User: A single tryptophan sits among the strands and loops of the site I am studying on a phosphoesterase from Actinomycetes. My starting design is a 66-residue minibinder.

Target: MADDSTSAFRAGQTALIVRIPEAEPSVRGWRERLDPSAQAGVPAHITVLFPFLDESRIDTLVHSALADVLGSHQAFDLRFESFGRLPGVLYLVPEPDMQVRQLTEAIADRWPEAPPYGGRFTEIIPHLTIAQGQEGTVLEKIEADLAGSLPFTSHVASVELIVHDGVKWQERASFALGE

Starting binder: MSERERSLEELEELLEKFDGNPEALFEYFFENRGEMSEEEAEFFKEVLFYIFYDFSFYFQYLLSDR

Predicted structure:
């Protein structure tokens, strides 16, 4: 386990995400200002699993296994119509969330070394982060600004592998879901 | 609790009290991070990071601000 408390992202880290391009018109400006993942180059998204395997371990066999695992899951639709909150954090809630959780579970089952503690402690909470580290009054302003943009839907047909190059996240591959 | 470190088993039992309510787990961490040992705080950070993947920078900020 790395002892680095000063950095969120490192070269060679990877993640699996679902892009939500329908969110971009409303959330992009806020995310670029208030969400470190956007500042590091990640588009509006839901994270399927982070961290995934270090880049150095993603060879042709892992790539093929990802294609096989992800391709066995059907494409699905998500509806976004409400916000979620934690202290200092605002996010959009995808509904239903079970298909995203099933993708995470399938990947974690195949590569149990990727999630911390083997993923044993609890279920993930699928979410699309808008802002983090903000006072409640700022979050209220964001919600008010975005309220008229909801609801919207997104069709999820692929999962993207992204890799941090030391400066920004870059898309490495896209894996189609089943039809 | 200020001087006593929890064992991993005790921390896992504490997490079970929040089963099904990860927002309450985060609020517990948020409110109590100043009282946690470094090991305890790291354990919560790792668990919450898994639940809420995108917040790793924010979690490290919260730990430095305790």

Tell me plainly whether I51A/Y53F is predicted to help or harm binding.

Model: It helps, in the prediction. All structures and outcomes here are computed, so experiments might show something different.

Binder I51, in helix 3, rests against target T122 and I125, whereas the smaller alanine forms a backbone-to-backbone hydrogen bond with I125. In the following loop, binder Y53 touches target T47, L49 and F50. Phenylalanine keeps these and adds V48, T104 and I124, so this largely nonpolar pocket may prefer a ring without a hydroxyl. Either mutation could be responsible, and both go into the current lead.

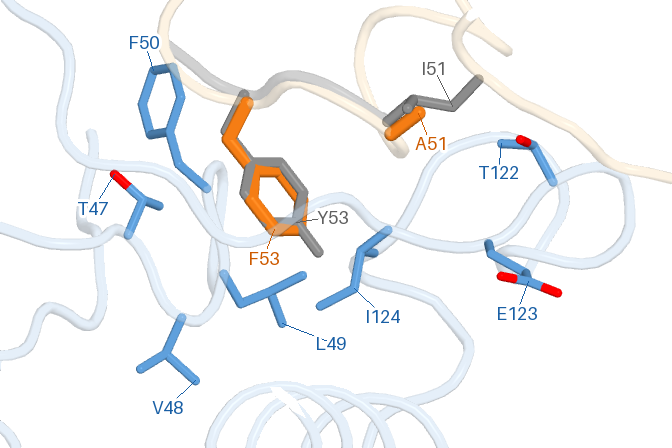
I51A/Y53F, with old side chains in gray, new ones in orange and target residues, including T47, L49, F50 and T122, in blue. In every panel, a dashed line is a polar contact in that particular model; the discussion ignores those that don't recur across predictions.

User: With F43Y/F53Y, is the binder expected to become less sticky toward the target?

Model: Yes, less sticky by prediction, so the current lead stays. Binder F43 lies against target Y117 and F121, and binder F53 occupies the pocket just described. Adding hydroxyls could make both rings costlier to bury, but this candidate has no reliable bound structure to check that against.

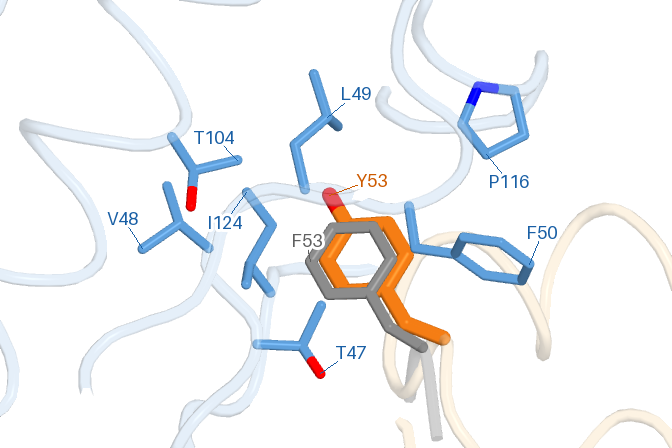
The F53Y mutation, with target T47, V48, L49, F50 and I124.

User: Before I put F49K on the order sheet, does it hurt predicted binding?

Model: No, it actually helps, and it joins the current lead. Binder F49, in helix 3, touches target F50 and P51, while the lysine finds no stable partner in this candidate. Elsewhere, binder Y50 gains target G118 and binder D54 gains target H127. Neighbors may settle better without the ring, though the contacts do not clearly explain the gain.

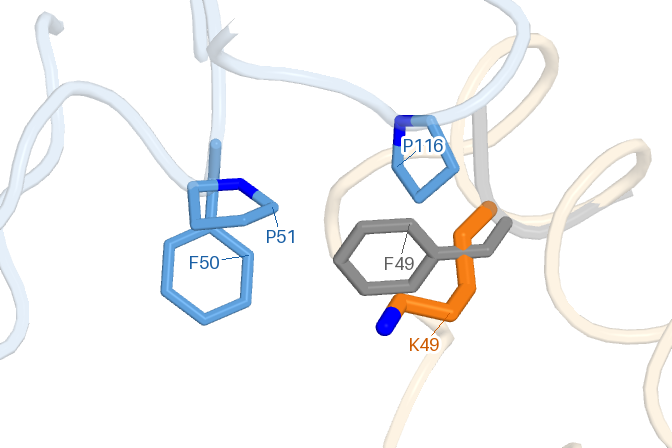
F49K beside target F50, P51 and P116.

User: Suppose F55L is present. Does that make a poorer binder?

Model: No, a better one is predicted, and the mutation is kept. In the binder's loop, F55 touches target L86, V89, Y91, H127, T129 and Q132, of which leucine retains only V89 and Q132. However, binder E23 now meets target L86 and hydrogen-bonds to target Y91, and binder E27 reaches target P87. The smaller side chain may let helix 2 sit closer, outweighing lost contacts that include the backbone bond to target I125.

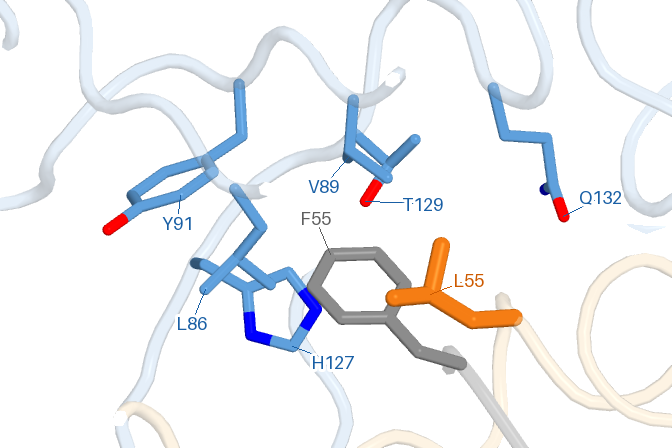
F55L among target L86, V89, Y91, H127, T129 and Q132.

User: Does Y50N/S56G help or harm?

Model: It harms predicted binding greatly and is dropped. Binder Y50, in helix 3, nestles among target L49, P115, P116, G119, T122 and I124, while binder S56 touches target F9. In this candidate the binder shifts: N50 makes a backbone hydrogen bond with target R10, and G56 only grazes target T47, Y117 and H127. Losing the ring or loosening helix 4 with glycine could each contribute.

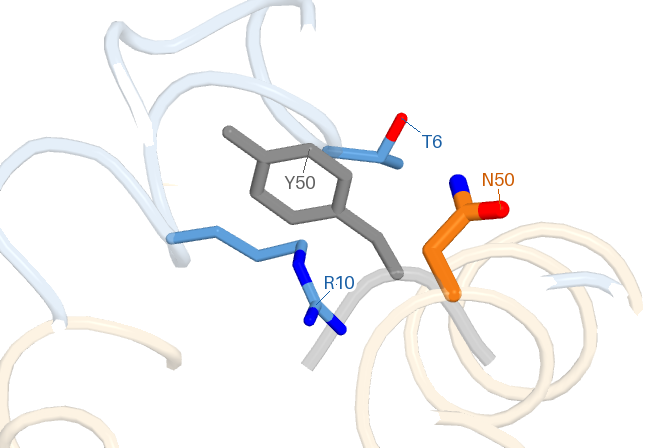
Y50N with target T6 and R10, the old binder laid onto the new pose.

User: With Y50N alone, does the binder become less sticky?

Model: Yes, it is computed to be far less sticky, so the tyrosine stays. Asparagine touches only target Y117, and binder E23 loses its hydrogen bond to target Y91. This mutation is damaging without the glycine, probably because a short polar side chain cannot fill the space beside the target's prolines.

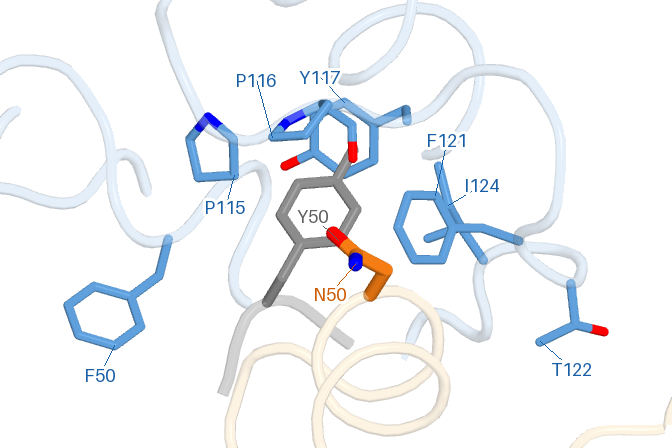
Y50N near target P115, P116, Y117, T122 and I124.

User: Before I order L25I/F57R, does it hurt binding?

Model: Yes, predicted binding suffers badly, and the current lead stands. Binder position 25 only brushes the target with either side chain. Binder F57, in helix 4, spreads across target S5, A8, F9, P36, S37 and A40, whereas arginine keeps just P36. That patch plausibly prefers a flat ring to a flexible, charged chain, although F57R is not tested alone.

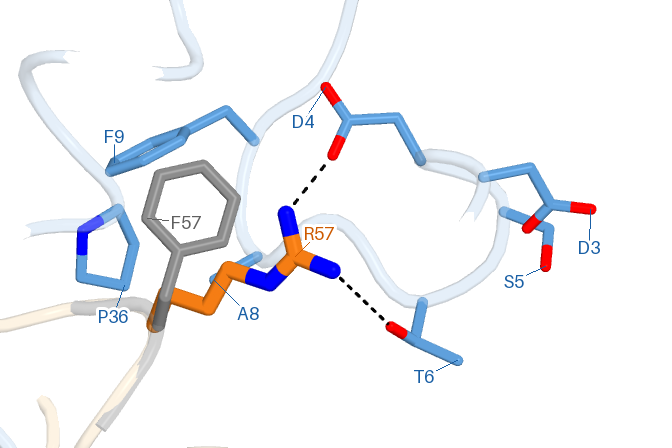
F57R with target S5, A8, F9 and P36.

User: Suppose the binder carries E39D/Y50N. Is it poorer?

Model: Yes, far poorer in the prediction, so neither mutation is kept. Binder position 39 has no lasting contact before or after. Binder N50 touches target P116, Y117 and G118 and hydrogen-bonds to the Y117 backbone. The result resembles Y50N alone, suggesting that a new hydrogen bond cannot replace the ring's broad packing.

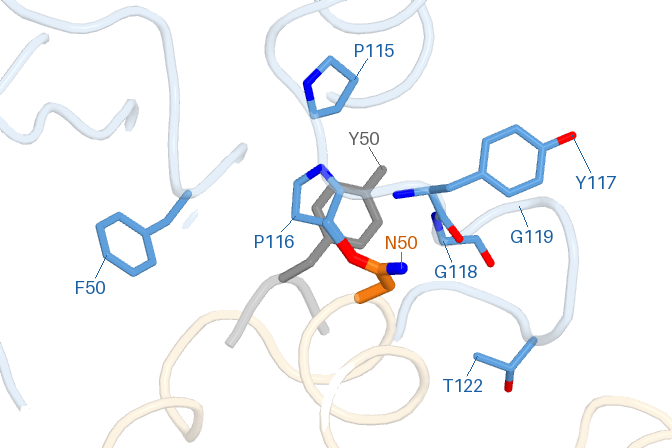
Y50N alongside target P115, P116, Y117 and G118.

User: Plainly, does F43Y by itself help or harm?

Model: It harms modelled binding and is left out. Binder F43, in helix 3, clusters with the rings of target Y117 and F121, but tyrosine holds no consistent contact there. The hydroxyl may fit poorly in that cluster. Binder P22 and L25 pick up target F121, apparently without making up the loss.

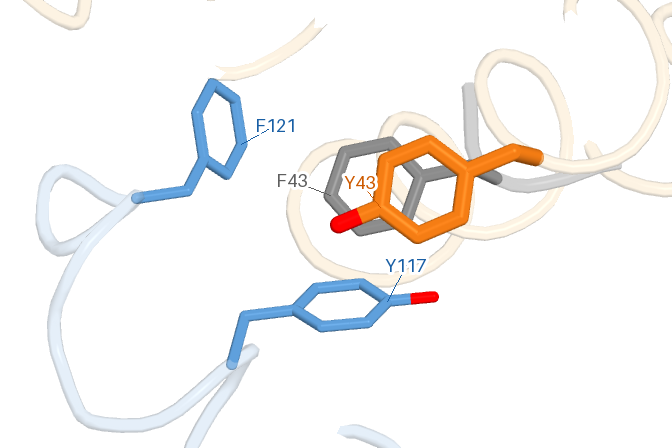
F43Y beside target Y117 and F121.

User: Can you tell me whether N21Q makes the binder less sticky?

Model: It is predicted to be about equally sticky, and the current lead is unchanged. Either amide at this binder loop position only skims target T122, so the extra length probably matters little. A hydrogen bond appears between binder Q60 and target T6 without evident benefit.

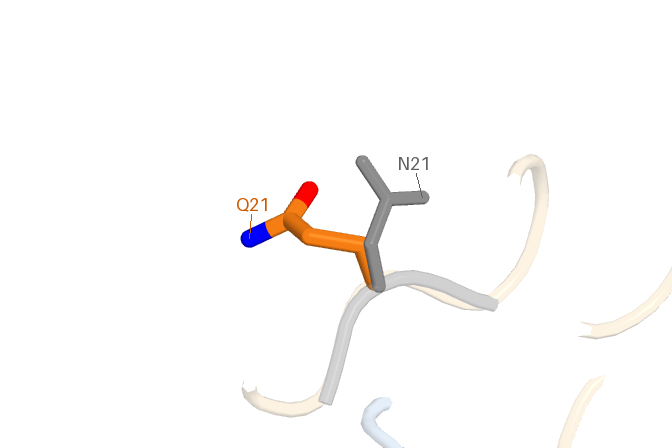
N21Q, with no target residue close enough to be drawn.

User: Before G20D/F43Y goes on the order sheet, does it hurt?

Model: Yes, binding is expected to suffer, so this candidate is set aside. Binder G20, in a loop, makes a backbone-to-backbone hydrogen bond with target E123, which aspartate trades for bonds to target T122. Binder Y43 again lacks a steady partner. Since F43Y is unfavorable alone, the effect of G20D remains unclear.

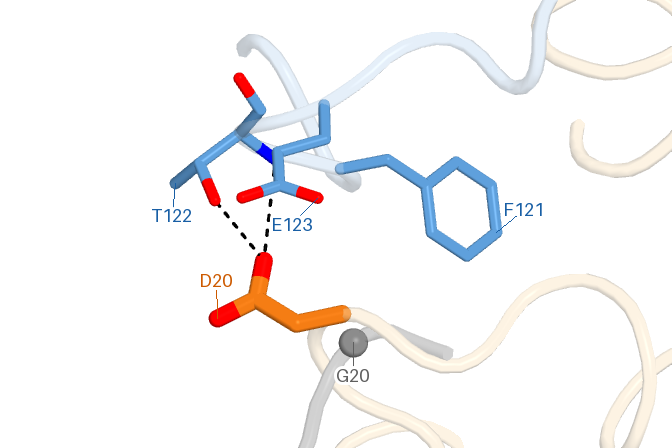
G20D near target F121, T122 and E123.

User: Suppose I introduce A51N. Is the result a poorer binder?

Model: Yes, a poorer one by prediction, so the alanine remains. Binder A51 sits against target T122. Asparagine hydrogen-bonds to that threonine, but binder V47 loses its contact with it. This spot may be too snug for a larger polar group.

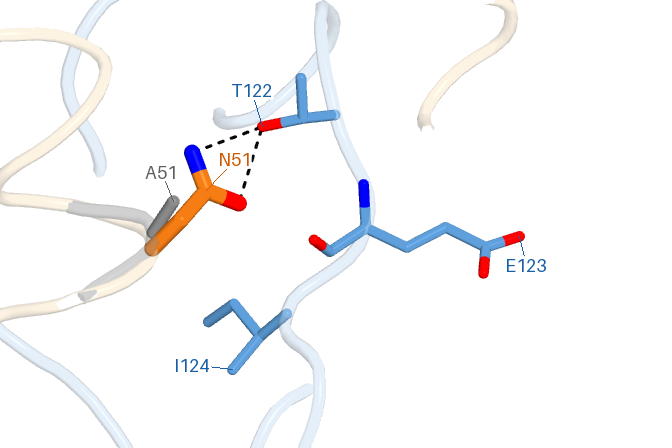
A51N with target T122, E123 and I124.

User: Tell me whether F53M helps or harms.

Model: It harms computed binding by a large margin and is not adopted. In the current lead, binder F53 is modelled among target F9, A15, T47, F50, I162 and W169, the site's tryptophan. Methionine reaches only target T47 and L49, and binder helix 2 loses contacts with target L86, P87 and Y91. Being hydrophobic seems insufficient here without the ring's shape and rigidity.

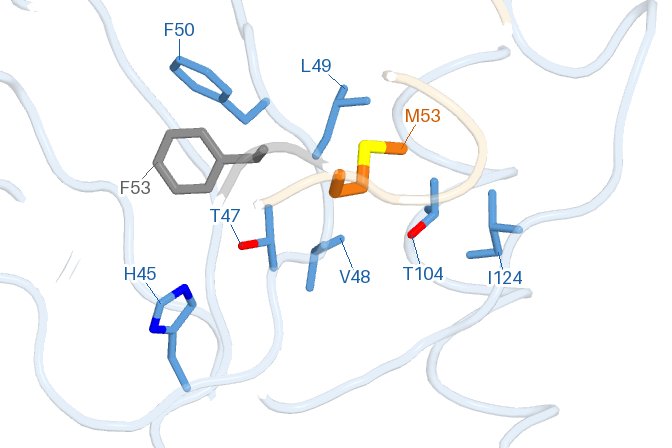
F53M among target H45, T47, V48, L49 and F50.

User: With L8I/F30P, does the binder lose stickiness?

Model: Yes, a great deal in the prediction, and the current lead holds. Binder L8 has no persistent target contact, while binder F30 leans on target P87. The candidate cannot be placed on the target with confidence. Proline removes the aromatic ring and may disrupt helix 2, but its effect cannot be separated from that of L8I.

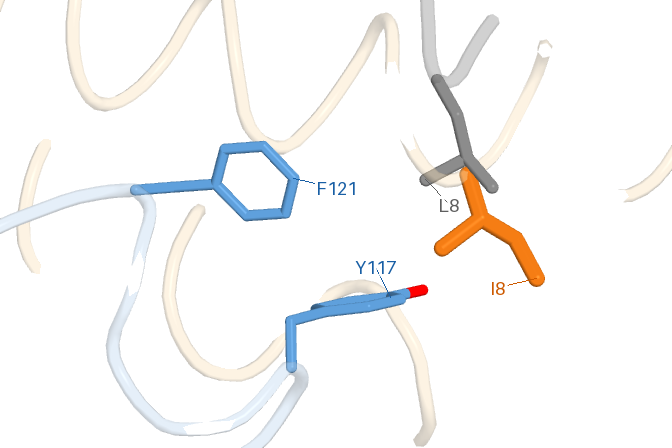
L8I with target Y117 and F121, the variant laid onto the earlier design's pose.

User: Before I order F52I/L55F, does it hurt binding?

Model: Yes, predicted binding suffers severely, and neither mutation is carried forward. Binder F52 contacts target L86 and H127, and binder L55 contacts target V89 and Q132. No trustworthy complex emerges to show their replacements. L55F undoes an earlier gain, and a branched isoleucine may also distort the loop, though F52I is not isolated.

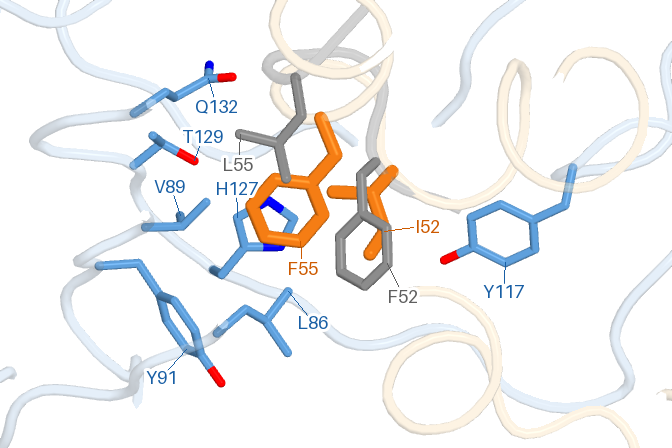
F52I/L55F with target L86, V89, Y91, H127 and Q132.

User: Which design comes out best, and what does this target want?

Model: The best carries F49K/I51A/Y53F/F55L. It is predicted to bind far better than the start, with a confidently modelled interface.

Final binder: MSERERSLEELEELLEKFDGNPEALFEYFFENRGEMSEEEAEFFKEVLKYAFFDLSFYFQYLLSDR

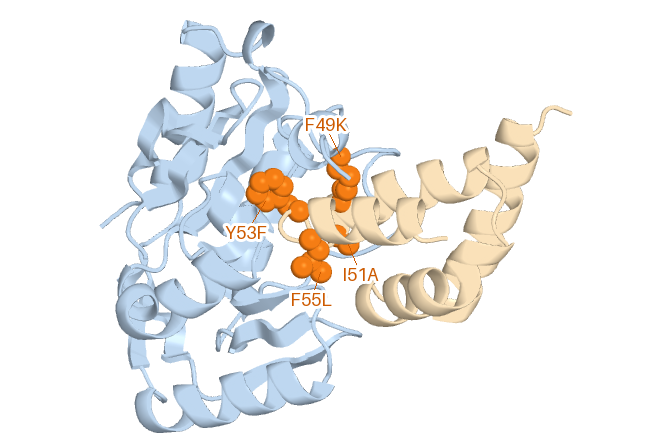
The whole final complex, with the target in pale blue, the binder in pale orange and side chains that differ from the start as orange spheres.

The predictions favor aromatic anchors running from binder helix 3 into helix 4. The clearest are phenylalanine at 43 against target Y117 and F121, tyrosine at 50 beside target P115 and P116, and phenylalanine at 53 near target F50 and W169. Binder F30, F52 and F57 also look worth keeping, though their evidence comes from paired mutations. Two untested binder residues supply hydrogen bonds: D54 to target H127 and T129, and E23 to target Y91.

Between the anchors, the predictions favor less bulk: leucine over phenylalanine at 55, and alanine over asparagine at 51. They also prefer lysine to phenylalanine at 49, where in the final complex it touches target F50 and hydrogen-bonds to the backbone of target A8. They argue against adding a hydroxyl at 43, trading the rings at 50 and 53 for short polar or flexible side chains and, less certainly, putting proline in helix 2.